Changing an antibody Fv against a RelE/ParE family toxin

The target is a type II toxin-antitoxin system RelE/ParE family toxin from Cytophagales: MIVARVIWTEEAFVDLECIHEFIAQHSPKNAHQIIQNILSRTHQLEEFPQSGAIEQTLVKRNQEYRYLVEGNYKIIYSYHAQIQTVYIKVIFDTRSDPEELLKVT

The starting Fv pairs a heavy chain (HC) with a light chain (LC): VH: QVQLQQPGAELVKPGASVKLSCKASGYHFLWYEIHWVKQRPGRGLEWIGRINTLTGNPAYNEKFKSKATLQVDKPSSTAYMQLSSLTSEDSAVYYCARDYTIFAPYFDYWGQGTTLTVSS VL: QAVVTQESALTTSPGETVTLTCRSSTGAVVDEDDHNWVQEKPDHLFTGLIGGKSHRLPGVPARFSGSLIGDKAALTITGGQTEDEAIYFCALPYGPLDVFGGGTKLTVL

Backbone model:
């Protein structure tokens, strides 16, 4: 049963494009597969919008942020129950500097 | 560049079914959802539903849930809408439209529409 | 049953500024994330104009802008041109659904 719409922010979509472009320089097939896996992971949130773990580095914010993990990528999102909407905020490479999560607005 | 190609017209009889196509090109088809919209003269636009092109999972306007079935064929980058048990009320122009970056309803590119005529 | 209401028709002149509005029956239009504007020109030529956060979509002339005015979404055409004669639809989300307005026919004389 779908209880929420999943919407990607412009910033998260740029993250997705950057991931694709970077990997496609060496393997277009692998880039396509990784992007499909990320997109597929986020679709569980249509039925289970609170299924992601709470993002502890962002707990001081006004908005509760959660995340999913797909491969080497951490997908940060927020759920807004009153408008039945999940926003995908950023895709973070877990091998990168964790302070980049502080860019989430 | 980005194109959504739809056949121009379909003529069908009451009680039949029809399958309308929307062939996408010029972009990463599986990154974007496809919406379907009905337009009758003087009645504005009605949103029928959308389909996630990667998962094949549709969402429907409840008004159309028993009328329309949304599908995709990934290899051909083609979205389909099947309309069943056709009546004269189904005569309309039907559009497919792309969701720009999966933001809120972001209908950036539209097909030219298929004119469906249901006539005996 | 959400209803989205727009002016049925407006008339303007070349060089003039005109504002179209879009109102939801279920409450105030939520700010930058909640409205979309689409232009229909003759022969069923649909083009997206404004999307989330009132962003102009790529290729849309700068004279088109989206905003909120009170509890409504608004599309403003600053310095309208004869080619802007068209029907303008807004779309608003309602839960997992999208709802279109009835459309505003803009005449440029």

Residues are numbered sequentially along each chain, and those without an HC or LC label belong to the target. All structures and binding outcomes here are computed predictions, and none comes from an experiment.

The site spans helices and strands. On the helices, HC Trp31 lies against Phe13, Leu16, Glu17, His20, Ile35 and Leu39, while CDR-H2 covers Gln36, Leu39, Ser40 and His43. CDR-H3 runs beside Trp8, Thr9 and Glu10, and CDR-L3 meets the strand residue Arg5. Each round changes the template, meaning the best design so far, and is compared with it.

In the LC D98E variant of round 1, predicted recognition of the target is poorer than in the template. LC Asp98, in CDR-L3, forms a salt bridge with Arg5. Glutamate keeps the charge and adds a methylene, so the bridge may depend on reach as well as charge. The variant has no reliable modelled pose to confirm this, and the template stays.

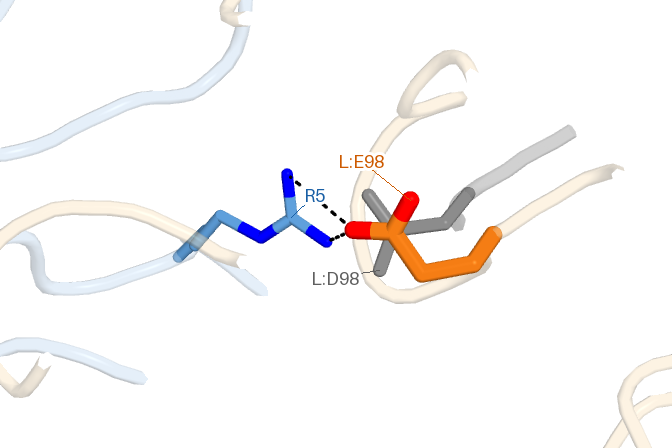
LC D98E beside Arg5, with the old side chain gray, the new one orange and target residues blue. In every panel, a dashed line is a polar contact in that particular model; some don't hold up in repeat predictions, and the text doesn't count them.

As for round 2, with HC N52E, HC L54G, LC D33E and LC D98T, the binder is predicted to bind worse. In the template, HC Asn52 hydrogen bonds to His43, HC Leu54 rests on Gln36, Leu39 and Ser40, and LC Asp33 grazes Tyr87. Glycine gives up the leucine's packing surface, and threonine cannot form a salt bridge with Arg5. Either could matter, but the pose is uncertain and no change is isolated. All are dropped.

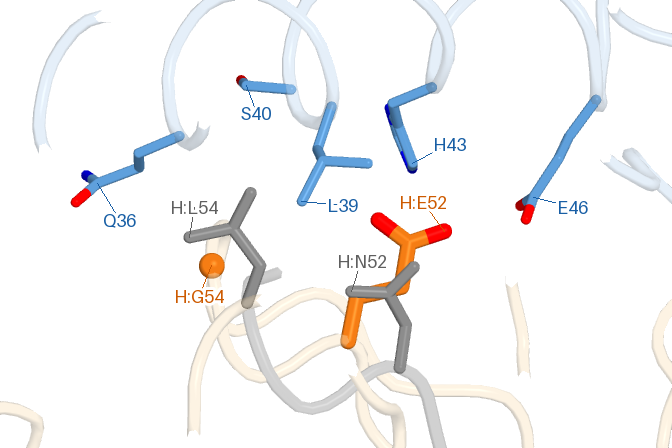
HC L54G and HC N52E with Gln36, Leu39, Ser40, His43 and Glu46.

Following HC L54W in round 3, the binder is expected to bind less tightly. Leucine at this CDR-H2 position fits against the helix at Gln36, Leu39 and Ser40. Tryptophan is also hydrophobic, but its broad, rigid ring may not fit the same space. No dependable pose emerges, and leucine stays.

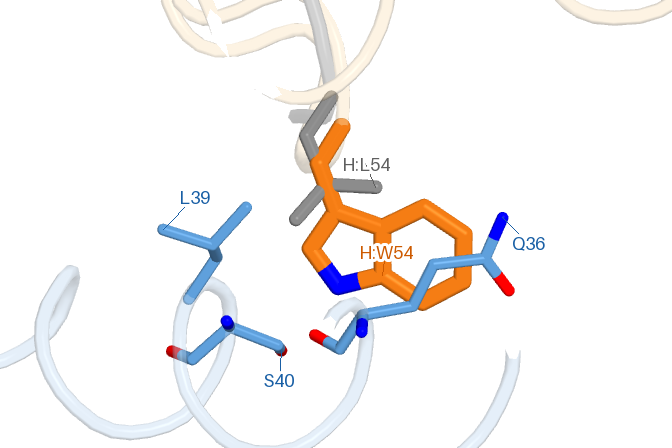
HC L54W with Gln36, Leu39 and Ser40.

After HC N52D in round 4, the modelled binder holds the target more loosely. HC Asn52 both packs against His43 and hydrogen bonds to it. Aspartate has nearly the same shape, but loses the amide's hydrogen bond donor and brings a negative charge to a helix that also carries Glu46. With the pose unresolved these are only possible causes, and the template is unchanged.

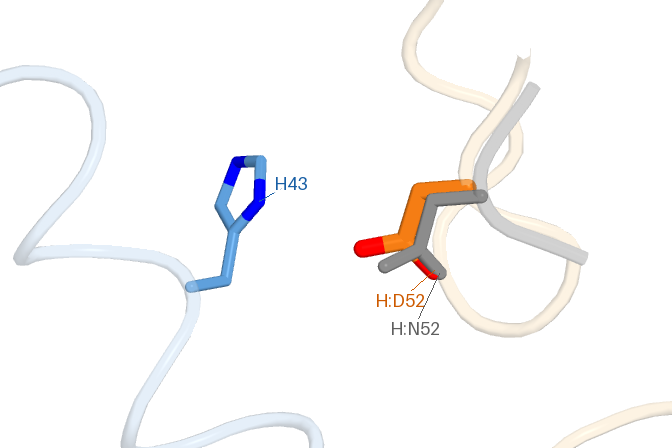
HC N52D beside His43.

In the HC I102N variant of round 5, predicted recognition improves. HC Ile102, in CDR-H3, packs against Trp8 and shares a backbone hydrogen bond with it. Asparagine gives up both and lies against Phe13 instead, which suggests that the loop has shifted. These contacts do not readily explain the gain. The variant becomes the template.

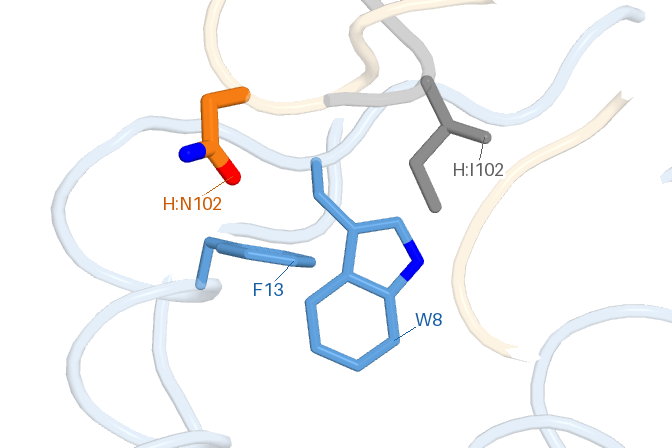
HC I102N with Trp8 and Phe13, the two designs superimposed.

As for round 6, with HC E33D, HC L54Y, HC P105R and LC D34E, predicted binding ends up far worse. HC Glu33 sits near the like-charged Glu46, and aspartate keeps that charge. HC Pro105 has no stable target contact, and LC Asp34 only brushes Ile7 and Tyr87. An aromatic ring may again crowd the helix at HC 54, or losing proline may loosen CDR-H3. Without a trustworthy pose the causes cannot be separated, and the set is discarded.

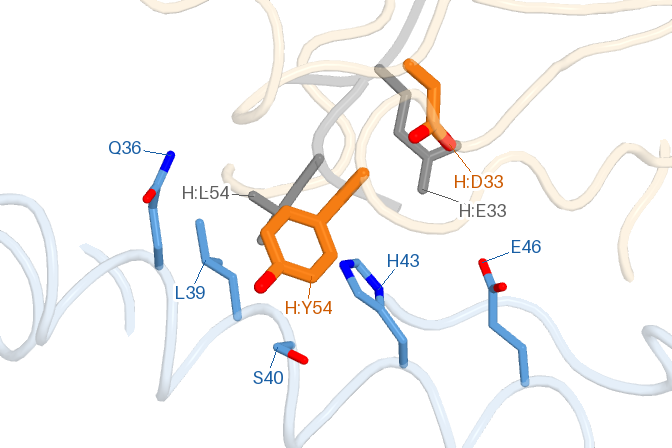
HC L54Y and HC E33D with Gln36, Leu39, Ser40, His43 and Glu46.

Following HC N102P, HC F103E, LC E32D and LC D34F in round 7, the binder is expected to bind more tightly. Proline keeps the Phe13 contact. Where HC Phe103 packed against Glu10, glutamate touches Thr9 and Glu10, hydrogen bonds to the Glu10 backbone, and pairs its own backbone with that of Trp8. LC Asp32 keeps its predecessor's contact with Ile83, while LC Phe34 turns a glancing contact into packing against Ile7, Thr85 and Tyr87.

An aromatic ring plausibly suits that largely nonpolar patch better than a carboxylate, and proline may steady the loop. The credit belongs to the group, which is carried forward whole.

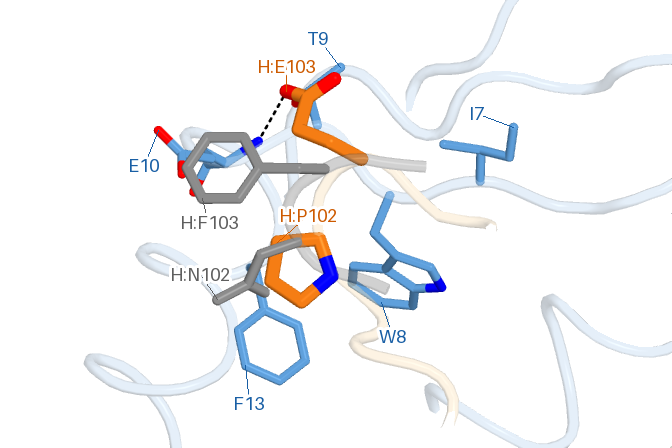
HC F103E and HC N102P with Ile7, Trp8, Thr9, Glu10 and Phe13.

After HC R50N, HC N52Q, LC F34L and LC D98N in round 8, the predicted hold is far looser. Replacing HC Arg50 removes a positive charge near Arg5, but replacing LC Asp98 removes the charge needed for the salt bridge. Leucine offers Ile7, Thr85 and Tyr87 less surface than phenylalanine, and glutamine lengthens HC Asn52, which by now only skims His43. The pose is too uncertain to apportion blame, and the template stands.

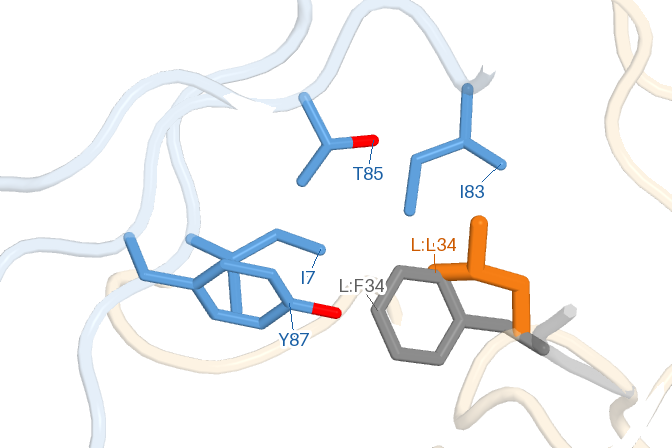
LC F34L with Ile7, Ile83, Thr85 and Tyr87, the two designs superimposed.

In the round 9 variant, with HC L54F, HC T55L, LC D32S and LC D98S, predicted recognition is far poorer. Larger side chains replace HC Leu54 on its helix and HC Thr55 against His43. Serines replace LC Asp32 beside Ile83 and LC Asp98 opposite Arg5. Crowding and a lost salt bridge are both plausible, though no reliable pose shows either. None of the changes is kept.

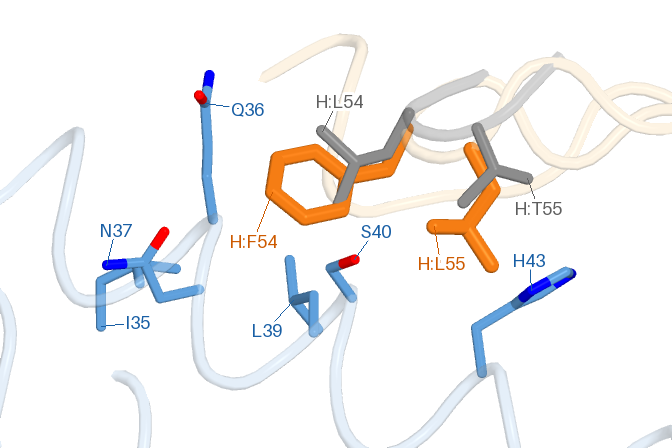
HC L54F and HC T55L with Ile35, Gln36, Asn37, Leu39, Ser40 and His43, the two designs superimposed.

As for HC L30T in round 10, the binder is predicted to bind about as well as before. HC Leu30, in CDR-H1, makes only slight contact with His32, Gln36 and Leu39, and threonine just reaches Leu39. This position at the rim seems to contribute little with either side chain, so the template keeps leucine.

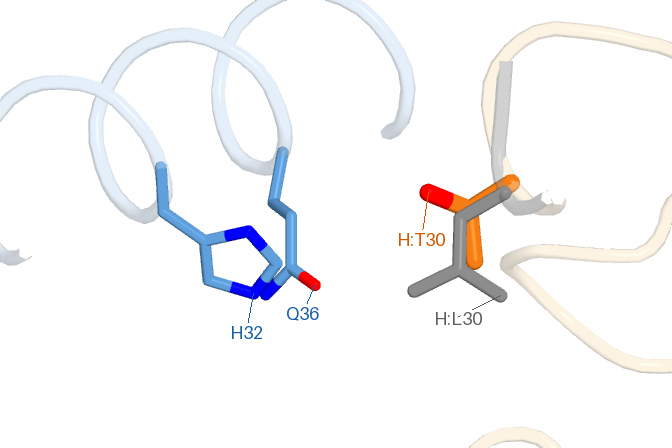
HC L30T with His32 and Gln36.

Following HC A104I in round 11, the binder is expected to bind less tightly. Alanine at this CDR-H3 position grazes Ile7, and the larger isoleucine does no more. HC Asn52 regains its hydrogen bond to His43, so the contacts do not account for the loss. A branched side chain may hinder the loop's preferred shape. Alanine stays.

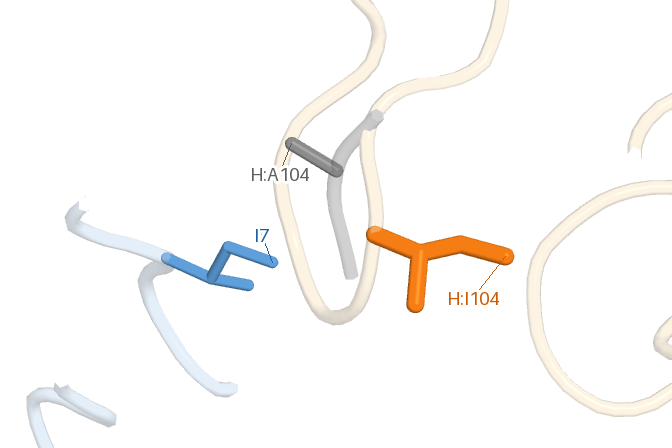
HC A104I beside Ile7.

After HC T101L, HC E103Q, LC F34Y and LC L57F in round 12, the modelled binder holds on about as tightly as the template. Leucine packs against Glu10 and Phe13, where HC Thr101 only brushed Trp8 and Phe13. Glutamine moves to Val6, giving up the glutamate's contacts from Trp8 to Glu10, hydrogen bonds included. Tyrosine keeps Ile7 and Tyr87 but loses Thr85, and LC 57 has no lasting target contact in either form. Gains and losses may cancel, and the template is retained.

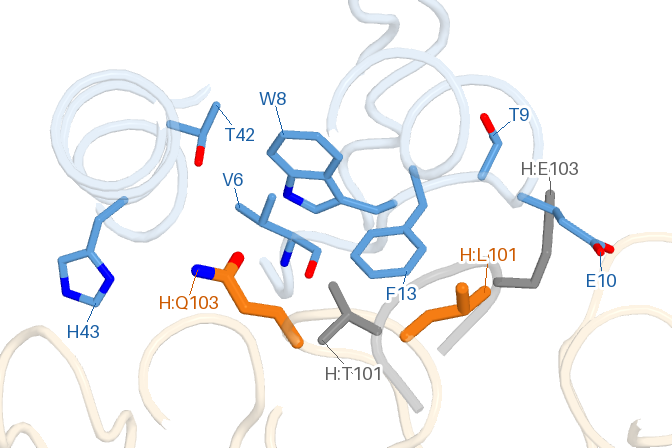
HC E103Q and HC T101L with Val6, Trp8, Thr9, Glu10, Phe13, Thr42 and His43, the two designs superimposed.

In the HC E103G variant of round 13, predicted recognition is greatly improved. The glutamate's contacts from Trp8 to Glu10 disappear, and glycine makes a backbone hydrogen bond to Arg5, while LC Pro96 loses its own. HC Thr101 now hydrogen bonds to the Trp8 backbone, HC Tyr100 packs against Glu10, and HC Asn52 bonds to His43 again. Glycine has no side chain and can adopt unusual backbone angles, which probably lets CDR-H3 settle along the strand. This variant is the new template.

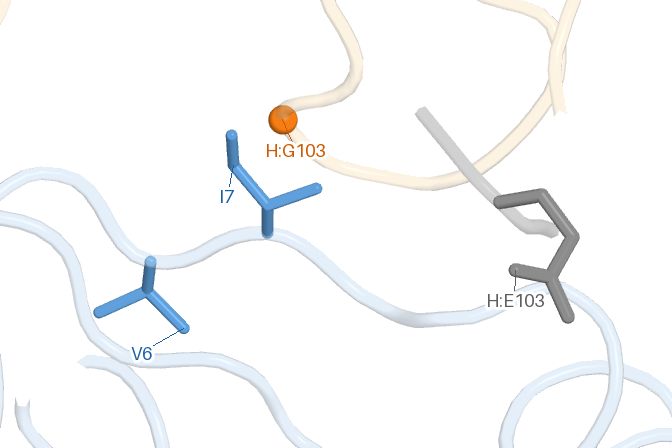
HC E103G with Val6 and Ile7, the two designs superimposed.

As for round 14, with HC Y32M, HC G103F, HC P105E and LC P93Q, predicted binding ends up far worse. Methionine removes the HC Tyr32 ring from Phe13, and phenylalanine adds bulk where glycine bonds to Arg5. The two prolines touch the target only lightly, HC Pro105 at Arg5 and Ile7 and LC Pro93 at Arg5, but may shape their loops. No credible pose singles out a cause, and the set is dropped.

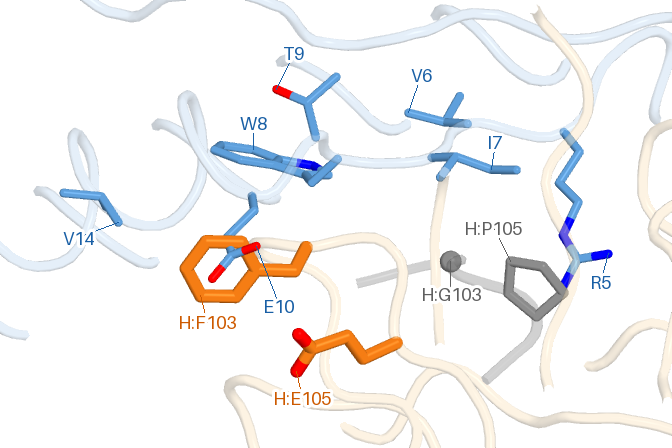
HC G103F and HC P105E with Arg5, Val6, Ile7, Trp8, Thr9, Glu10 and Val14, the two designs superimposed.

Following HC G103N in round 15, the binder is expected to bind less tightly. Asparagine loses the glycine's hydrogen bond to Arg5 and only skims Arg5, Val6 and Ile7. Next door, HC Pro102 loses the backbone hydrogen bond it makes with Trp8 in the template, and a new bond from LC His55 to Glu10 apparently does not compensate. Even a modest side chain seems to disturb the fit along the strand, so glycine stays.

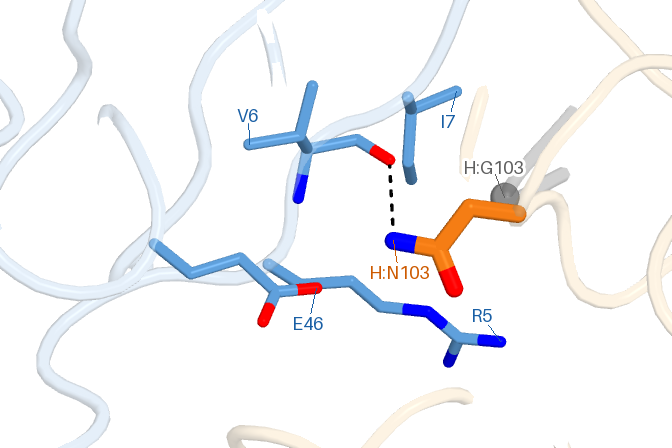
HC G103N with Arg5, Val6, Ile7 and Glu46.

The best design overall comes from round 13 and differs from the start by HC I102P, HC F103G, LC E32D and LC D34F. It is predicted to bind far better than the starting Fv, with a confidently modelled interface: VH: QVQLQQPGAELVKPGASVKLSCKASGYHFLWYEIHWVKQRPGRGLEWIGRINTLTGNPAYNEKFKSKATLQVDKPSSTAYMQLSSLTSEDSAVYYCARDYTPGAPYFDYWGQGTTLTVSS VL: QAVVTQESALTTSPGETVTLTCRSSTGAVVDDDFHNWVQEKPDHLFTGLIGGKSHRLPGVPARFSGSLIGDKAALTITGGQTEDEAIYFCALPYGPLDVFGGGTKLTVL

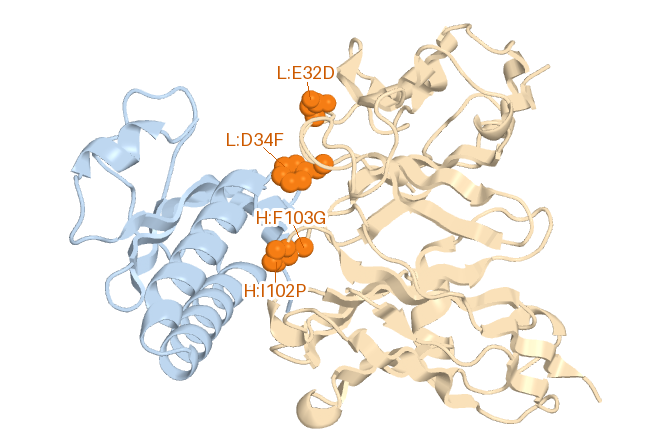
The final complex, with the target pale blue, the binder pale orange and side chains that differ from the start as orange spheres.

The predictions favor a CDR-H3 that lies close along the target's strand. Glycine at HC 103 has the clearest support, with HC Thr101 and HC Pro102 hydrogen bonding to the Trp8 backbone and packing against Trp8 and Phe13. Arg5 takes backbone hydrogen bonds from HC Gly103 and LC Leu97, and pairs better with aspartate than glutamate at LC 98. An aromatic ring at LC 34 appears to suit Ile7 and Tyr87, though it is never tested alone.

On the helices, the modelled interface rests on HC Trp31, which is never varied, with HC Tyr32 against Phe13, a medium-sized aliphatic leucine at HC 54, and a neutral asparagine at HC 52 joining HC Thr55 against His43. The predictions argue against a bulky ring at HC 54, an acid at HC 52, a longer or uncharged side chain at LC 98, and added bulk at HC 103 or HC 104.